# Side-chain substitutions in a minibinder against DinB

The target is the damage-inducible protein DinB from Cytophagaceae.

Target sequence: MDHYKSLIEYNIQSNQRVLAQLRDFPQPDFEKELGGSFPSLKLTIRHLLESDWLWLKRWQGEPLAMLPAHWITNSVEEIQAIWEPIQDDIESYFSICLPDQLERSVRFTTKKGDTYALLLWQTINHVVNHGTYHRGQITNMVRMLGYQPVVTELFLFFNENNRVEQSNTLS

Starting binder sequence: SYAEEVKELIENADSDDEKEFLKLFLKAIEALENGDKAAYEEYAQQMFQFGGLVSKYRDLFKEFLADQGYNY

Predicted starting complex, target first:
Amino acid sequence: MDHYKSLIEYNIQSNQRVLAQLRDFPQPDFEKELGGSFPSLKLTIRHLLESDWLWLKRWQGEPLAMLPAHWITNSVEEIQAIWEPIQDDIESYFSICLPDQLERSVRFTTKKGDTYALLLWQTINHVVNHGTYHRGQITNMVRMLGYQPVVTELFLFFNENNRVEQSNTLS
Amino acid sequence: SYAEEVKELIENADSDDEKEFLKLFLKAIEALENGDKAAYEEYAQQMFQFGGLVSKYRDLFKEFLADQGYNY
Repeated sequence: MDHYKSLIEYNIQSNQRVLAQLRDFPQPDFEKELGGSFPSLKLTIRHLLESDWLWLKRWQGEPLAMLPAHWITNSVEEIQAIWEPIQDDIESYFSICLPDQLERSVRFTTKKGDTYALLLWQTINHVVNHGTYHRGQITNMVRMLGYQPVVTELFLFFNENNRVEQSNTLS
Repeated sequence: SYAEEVKELIENADSDDEKEFLKLFLKAIEALENGDKAAYEEYAQQMFQFGGLVSKYRDLFKEFLADQGYNY
């Protein structure tokens, strides 16, 4: 469980660091269409928020849950206000889930109507990999806008955690 | 014990929803203390219906699970 929980923490922290950087951007830069599947920072970040919410509902046994129609996601601040409680609920889910559940089947239906079943540990890896994939797109867009992107590489997250753990265990 | 701590929280709960959540938490504690992991997970699943209350009590959950030998 610790390894999977660490990957979830990495994904949440990385998204929070990216969003904190984007808060300082002028709104026109946040909305600028730069091409690609999600053609702006705003739309790519909103996709990550929506993905986290859908996976939380799937893990909680609500695989048919639909995205809330009332979300207002025009600014970074509005996105953060919606996303933070969801991120907290994701951390809480994996804080009380027993390790035996890693092999349970998670059933879900996509927007296209296709039905899948994956093991819980496989869904965790997908969510973290999906977040990393889109943060790569965000990194590229940030550079295209002329900014230096924040660094969210996994080995730096592990290195920081190892340094903190060494400080807490030194007697 | 953790069960006694949760019983006290039930008595002092601010709302009917929080009382219902804490009663599920108590059942989850008792299930896991008796080695019934399946019952624990069924109660844990029901607790998620109470939006945000798992987060409110997350530290107590972690302390209980650590006492049961789960290191998260």

All structures and binding changes described here are computed predictions, not measurements.

## Phe48 to Trp

Model output for Phe48 to Trp: improved binding to the target. In the starting design, our first reference, this helix 3 residue rests against the target's Gln60, Tyr93 and Ile96. The larger indole keeps those partners and also reaches Asp89 and Ser92, although the binder's Val54 leaves Ser92. The wider coverage probably explains the gain, and this mutant becomes the reference.

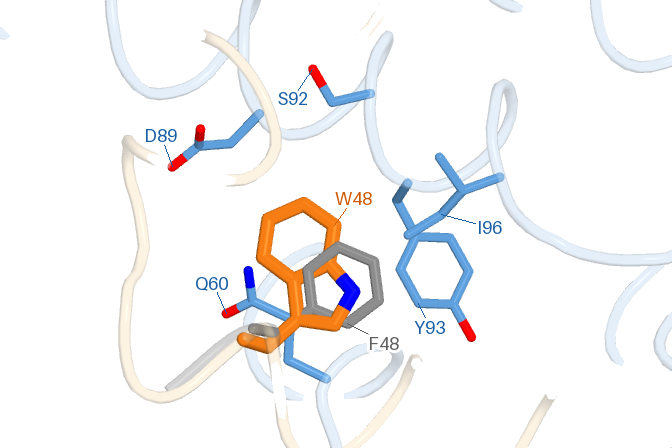
Phe48 to Trp, with the old side chain in gray, the new one in orange, and the target's Gln60, Asp89, Ser92, Tyr93 and Ile96 in blue. In every panel, a dashed line is a polar contact in that particular model; the text follows the consensus of the predictions, so the two can differ.

## Glu41 to Ser

Status of Glu41 to Ser: predicted affinity diminished versus the reference. From helix 3, Glu41 hydrogen-bonds to the backbone of the target's Leu98 and lies against Leu98 and Gln101. The shorter serine reaches only Gln101, forming a hydrogen bond there, and the binder's Lys37 loses its salt bridge to the target's Asp100. The new bonding apparently cannot replace what is lost, so Glu41 stays.

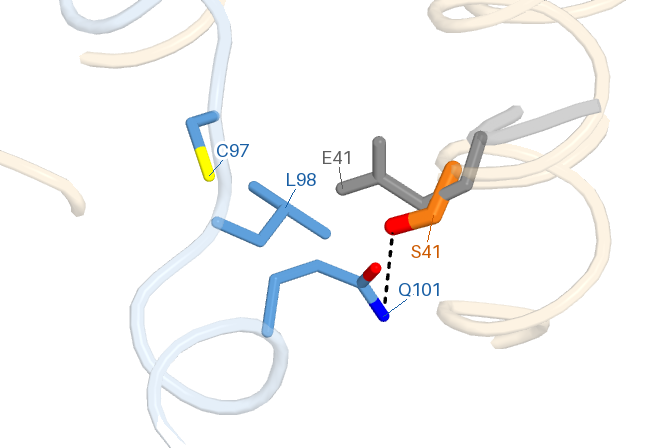
Glu41 to Ser beside the target's Cys97, Leu98 and Gln101.

## Leu65 to Ser

Here Leu65 to Ser is examined. Predicted binding is greatly diminished by it. Leu65, in helix 4, sits against the target's Ile96, whereas the serine mutant cannot be placed reliably on the target, leaving no new contacts to interpret. A small polar group may be a poor replacement for a hydrophobic side chain that could also support the binder's fold. Leucine is kept.

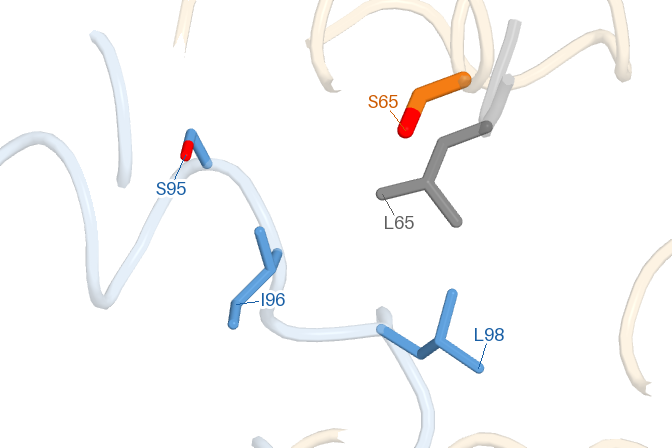
Leu65 to Ser with the target's Ser95, Ile96 and Leu98.

## Arg58 to Asn

Let's talk about Arg58 to Asn. It is predicted to hurt binding badly. Arg58 extends from helix 4 to form a salt bridge with the target's Asp88, hydrogen-bond to that residue's backbone and to Ser92, and lie along Glu91, Ser92 and Ser95. Asparagine offers only a hydrogen bond to Ser95, and the binder's Trp48 and Ser55 lose hold of the target's Asp89. This acidic patch seems to suit a long, positive side chain, and arginine stays.

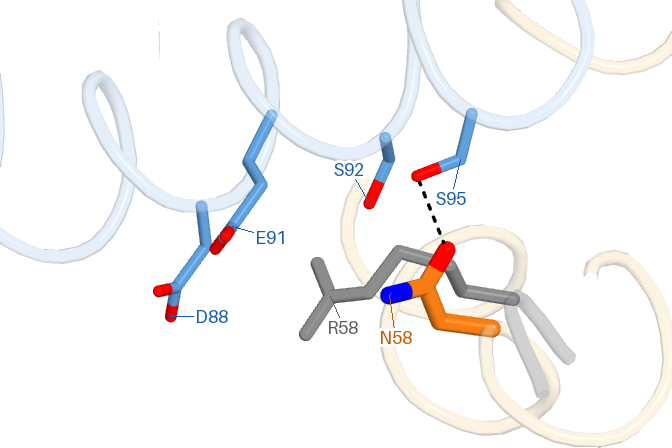
Arg58 to Asn near the target's Asp88, Glu91, Ser92 and Ser95.

## Tyr72 to Asn

Model output for Tyr72 to Asn: improved binding to the target. The binder's C-terminal tyrosine touches the target's Met1, Ser95 and Cys97 and hydrogen-bonds to the Cys97 backbone. Asparagine keeps that bond and adds one to the Ser95 backbone, while the binder's Ser55 gains a bond to the target's Asp88 backbone. In this setting, the extra polar contacts may outweigh losing the ring. Asn72 joins Trp48 in the reference.

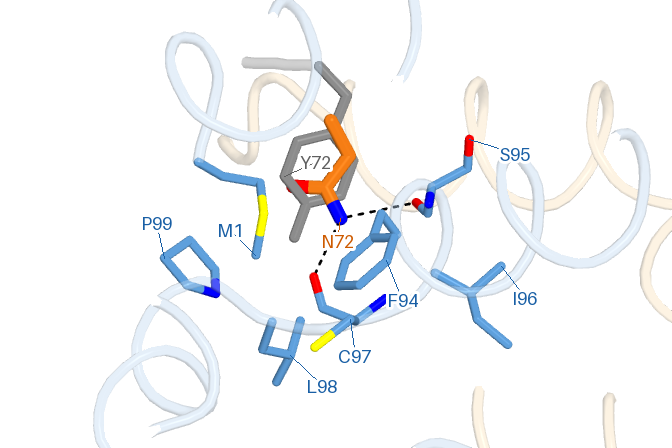
Tyr72 to Asn among target residues including Met1, Ser95 and Cys97.

## Lys23 to Glu, Lys37 to Val and Leu53 to Ile

Status of these substitutions together: predicted affinity far below the reference. Positions 23 and 53, in helices 2 and 4, make no lasting contact with the target before or after. In helix 3, Lys37 leans on the target's Leu98, which valine only grazes, and the binder's Glu41 loses its bond to the Leu98 backbone. A looser grip there could matter, but so could changes within the binder. None is kept.

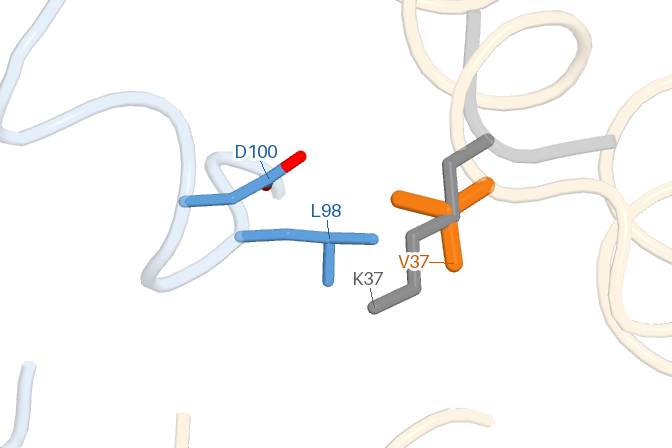
Lys37 to Val beside the target's Leu98 and Asp100.

## Tyr40 to Phe, Glu41 to Asp and Phe61 to Leu

Here these substitutions are examined together. Predicted binding is sharply diminished by them. Phe40, in helix 3, still touches the target's Leu98 but lacks the hydroxyl that bonds to the Ile96 backbone. Asp41 trades the Leu98 backbone bond for one to Gln101 and brings its negative charge near the target's Asp100. Leu61, in helix 4, preserves contact with Ile96. Lost backbone bonds and charge repulsion are plausible causes that this mutant cannot separate. The reference stands.

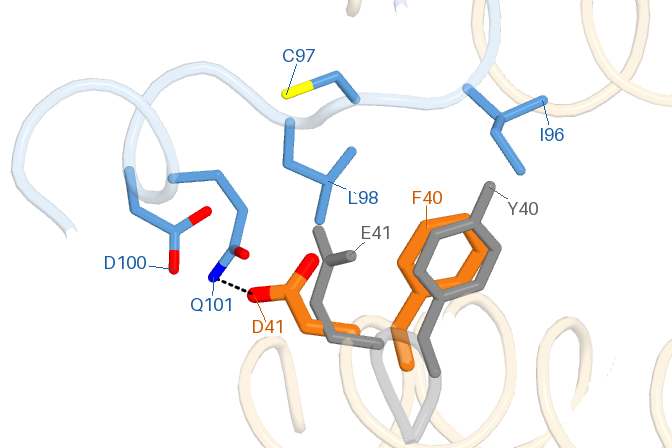
Glu41 to Asp and Tyr40 to Phe with the target's Ile96, Leu98, Asp100 and Gln101.

## Glu41 to Asn, Trp48 to Ser and Gly51 to Ser

Let's talk about this combination. It is predicted to help binding. Neutral Asn41 lets go of the target's Leu98 but hydrogen-bonds to Asp100. Ser48 covers less surface than tryptophan, yet still touches Tyr93 and bonds through its backbone to Gln60. In the loop after helix 3, Ser51 hydrogen-bonds to the target's Asp89, which glycine only brushed.

The binder's Ala44 now meets Ile96, and its Gln45 bonds to Tyr93 and the Trp59 backbone, although its Ser55 loses some bonding. Removing bulk may let helix 3 settle into a more polar fit, but no substitution can be credited alone. All three enter the reference.

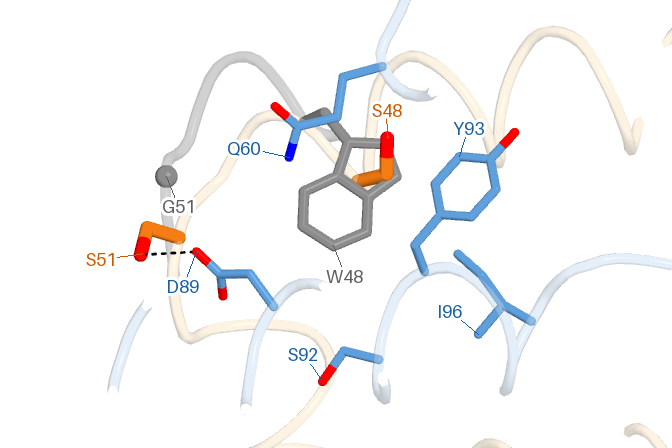
Trp48 to Ser and Gly51 to Ser with the target's Gln60, Asp89, Ser92, Tyr93 and Ile96.

## Ser48 to Asp, Gln49 to Gly and Val54 to Phe

Model output for this set: severely impaired binding to the target. Asp48 retains serine's contacts, and Phe54, in helix 4, meets the target's Ser92 and Ile96 as valine does. Gly49, however, loses glutamine's bond to the target's Gln60 backbone, and the binder's Gln45 loses its bonds to Trp59 and Tyr93. Glycine may also loosen helix 3. New bonds from the binder's Arg58 evidently do not compensate, and the set is dropped.

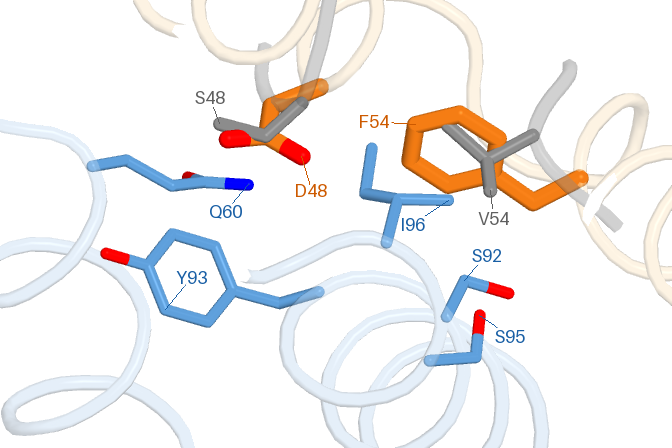
Ser48 to Asp and Val54 to Phe near the target's Gln60, Ser92, Tyr93 and Ile96.

## Asn71 to Ser

Status of Asn71 to Ser: predicted affinity essentially retained. In the binder's tail, Asn71 hydrogen-bonds to the target's Asp2, which serine scarcely reaches. That bond seems to contribute little, perhaps because water competes for it. The reference keeps Asn71.

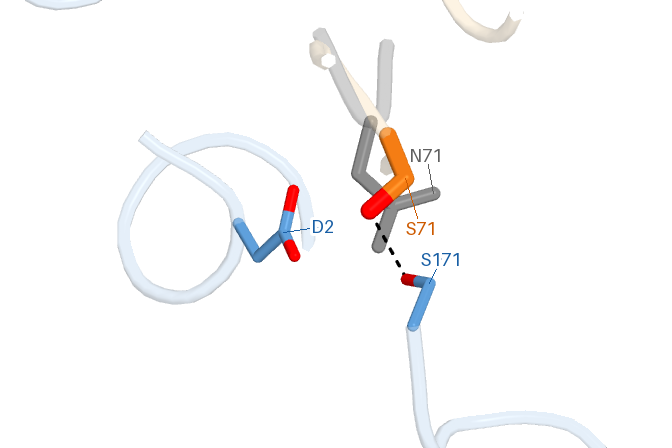
Asn71 to Ser with the target's Asp2 and Ser171.

## Asn41 to Leu, Ala44 to Asn and Gln49 to Tyr

Here these helix 3 substitutions are examined. Predicted binding is greatly diminished by them. Leu41 touches the target's Gln101 and Arg104 but cannot hydrogen-bond to Asp100. Asn44 adds a bond to the Ile96 backbone, and Tyr49 keeps the Gln60 backbone bond while gaining one to Glu62. The binder's Gln45 and Gly52 lose their bonds to the target's Tyr93 and Asp89. The larger side chains may disturb the existing fit despite their new contacts. None is carried forward.

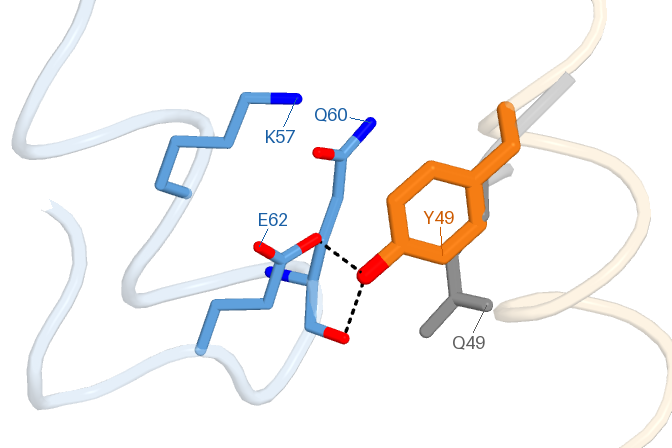
Gln49 to Tyr beside the target's Lys57, Gln60 and Glu62.

## Val54 to Leu

Let's talk about Val54 to Leu. It is predicted to hurt binding. Both side chains rest on the target's Ser92 and Ile96. The neighboring binder residue Ser55 loses its bond to the target's Asp88, while the binder's Arg58 gains a salt bridge to Glu91. These mixed changes do not clearly explain the result, though the setback with the Phe54-containing mutant also fits a tight space. Valine stays.

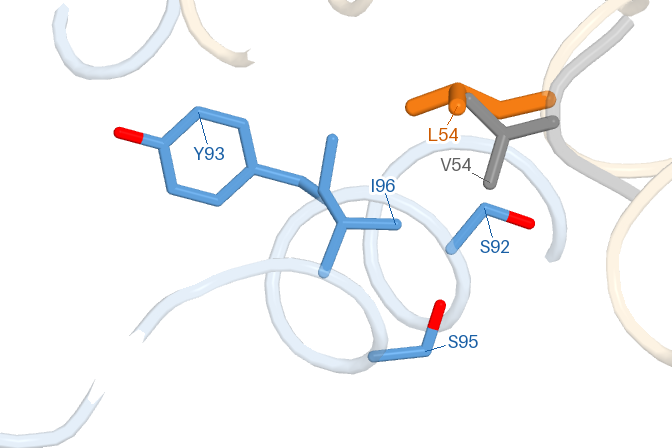
Val54 to Leu against the target's Ser92, Tyr93, Ser95 and Ile96.

## Tyr40 to Phe

Model output for Tyr40 to Phe alone: impaired binding to the target. The ring still lies on the target's Leu98, and the only contact lost is the hydrogen bond to the Ile96 backbone. This points to the hydroxyl as useful in its own right, and Tyr40 is retained.

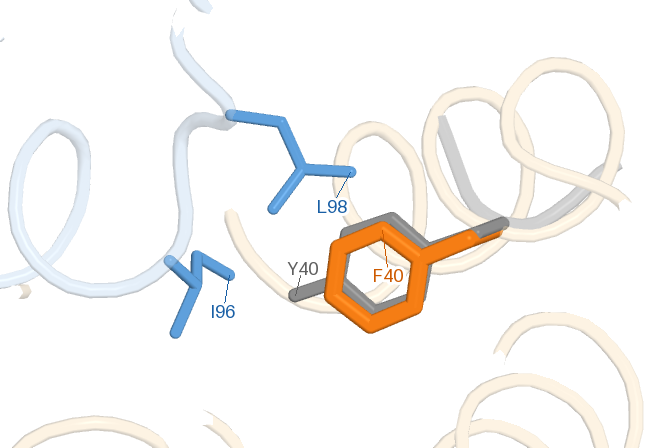
Tyr40 to Phe with the target's Ile96 and Leu98.

## Gly52 to Ala, Leu65 to Ala and Asn71 to Glu

Status of this combination: predicted affinity greatly diminished versus the reference. Ala52 loses the backbone bond that the loop glycine makes to the target's Asp89. Ala65 gives up leucine's now faint contact with Ser95, Ile96 and Leu98, and Glu71 replaces the bond to Asp2 with like-charge proximity. The binder's Asn41 also releases the target's Asp100. Loop strain, poorer internal packing and repulsion could each contribute. The reference is unchanged.

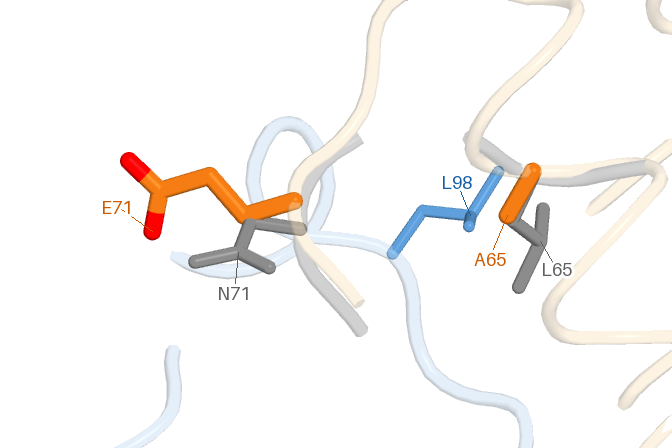
Asn71 to Glu and Leu65 to Ala with the target's Leu98, the old binder overlaid on the new pose.

## Ser48 to Thr

Here Ser48 to Thr is examined. Predicted binding is practically unaffected by it. Threonine keeps the backbone bond to the target's Gln60 and the contact with Tyr93, and also touches Ile96. There appears to be room for the extra methyl group but little reward, so serine stays.

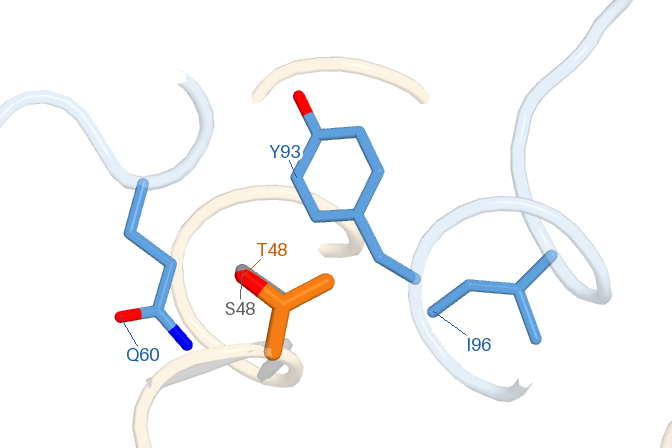
Ser48 to Thr near the target's Gln60, Tyr93 and Ile96.

## Asn72 to Tyr

Let's talk about Asn72 to Tyr. It makes no real difference to predicted binding. Tyrosine gives up the bond to the target's Ser95 backbone, keeps the one to Cys97, and adds contact with Met1 and Lys5. Asparagine's earlier advantage therefore seems to depend on the rest of the interface. The reference keeps Asn72.

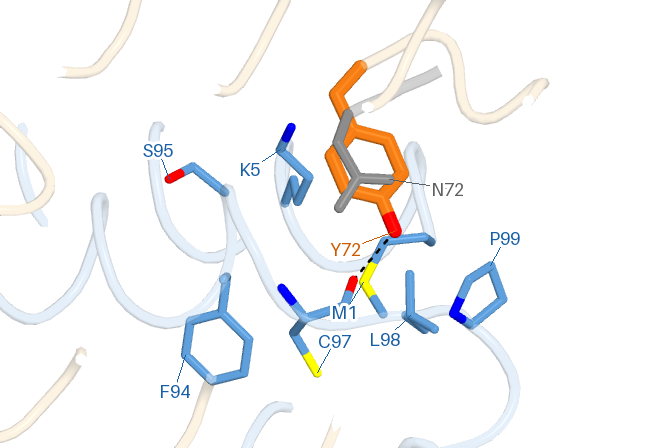
Asn72 to Tyr among target residues including Met1, Lys5, Ser95 and Cys97.

## The final design

The best design is the eighth mutant, which differs from the start by Glu41 to Asn, Phe48 to Ser, Gly51 to Ser and Tyr72 to Asn. It is predicted to bind far better than the start, and its interface is modelled with confidence.

Final binder sequence: SYAEEVKELIENADSDDEKEFLKLFLKAIEALENGDKAAYNEYAQQMSQFSGLVSKYRDLFKEFLADQGYNN

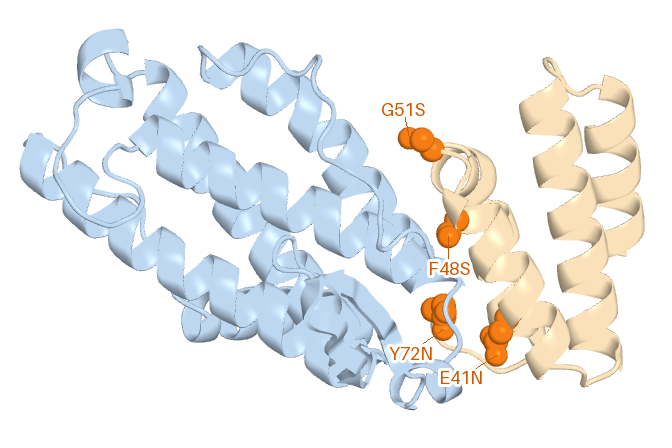
The final complex, with the target in pale blue, the binder in pale orange and side chains that differ from the start as orange spheres.

## What this target wants from a binder

The predictions favor hydrophobic cover for the target's Ile96 and Leu98, supplied by the binder's Lys37, Tyr40, Ala44, Val54, Phe61 and Tyr70. Position 40 does better with tyrosine, whose hydroxyl reaches the target backbone, and position 54 with compact valine.

Around this patch, they favor neutral hydrogen-bonding residues. The binder's Asn41 meets the target's Asp100, its Gln45 and Gln49 engage the backbone around Gln60, and its Ser51, Gly52 and Ser55 serve Asp88 and Asp89. In this arrangement, position 48 accepts serine or threonine, position 71 asparagine or serine, and position 72 asparagine or tyrosine.

The predictions argue against replacing the binder's Leu65 or Arg58 with small polar residues, even though neither is a prominent contact in the final model. With less certainty, since the evidence comes from combined substitutions, they also discourage acidic side chains near the target's Asp2 and Asp100, and added bulk along helix 3 once its polar network is in place.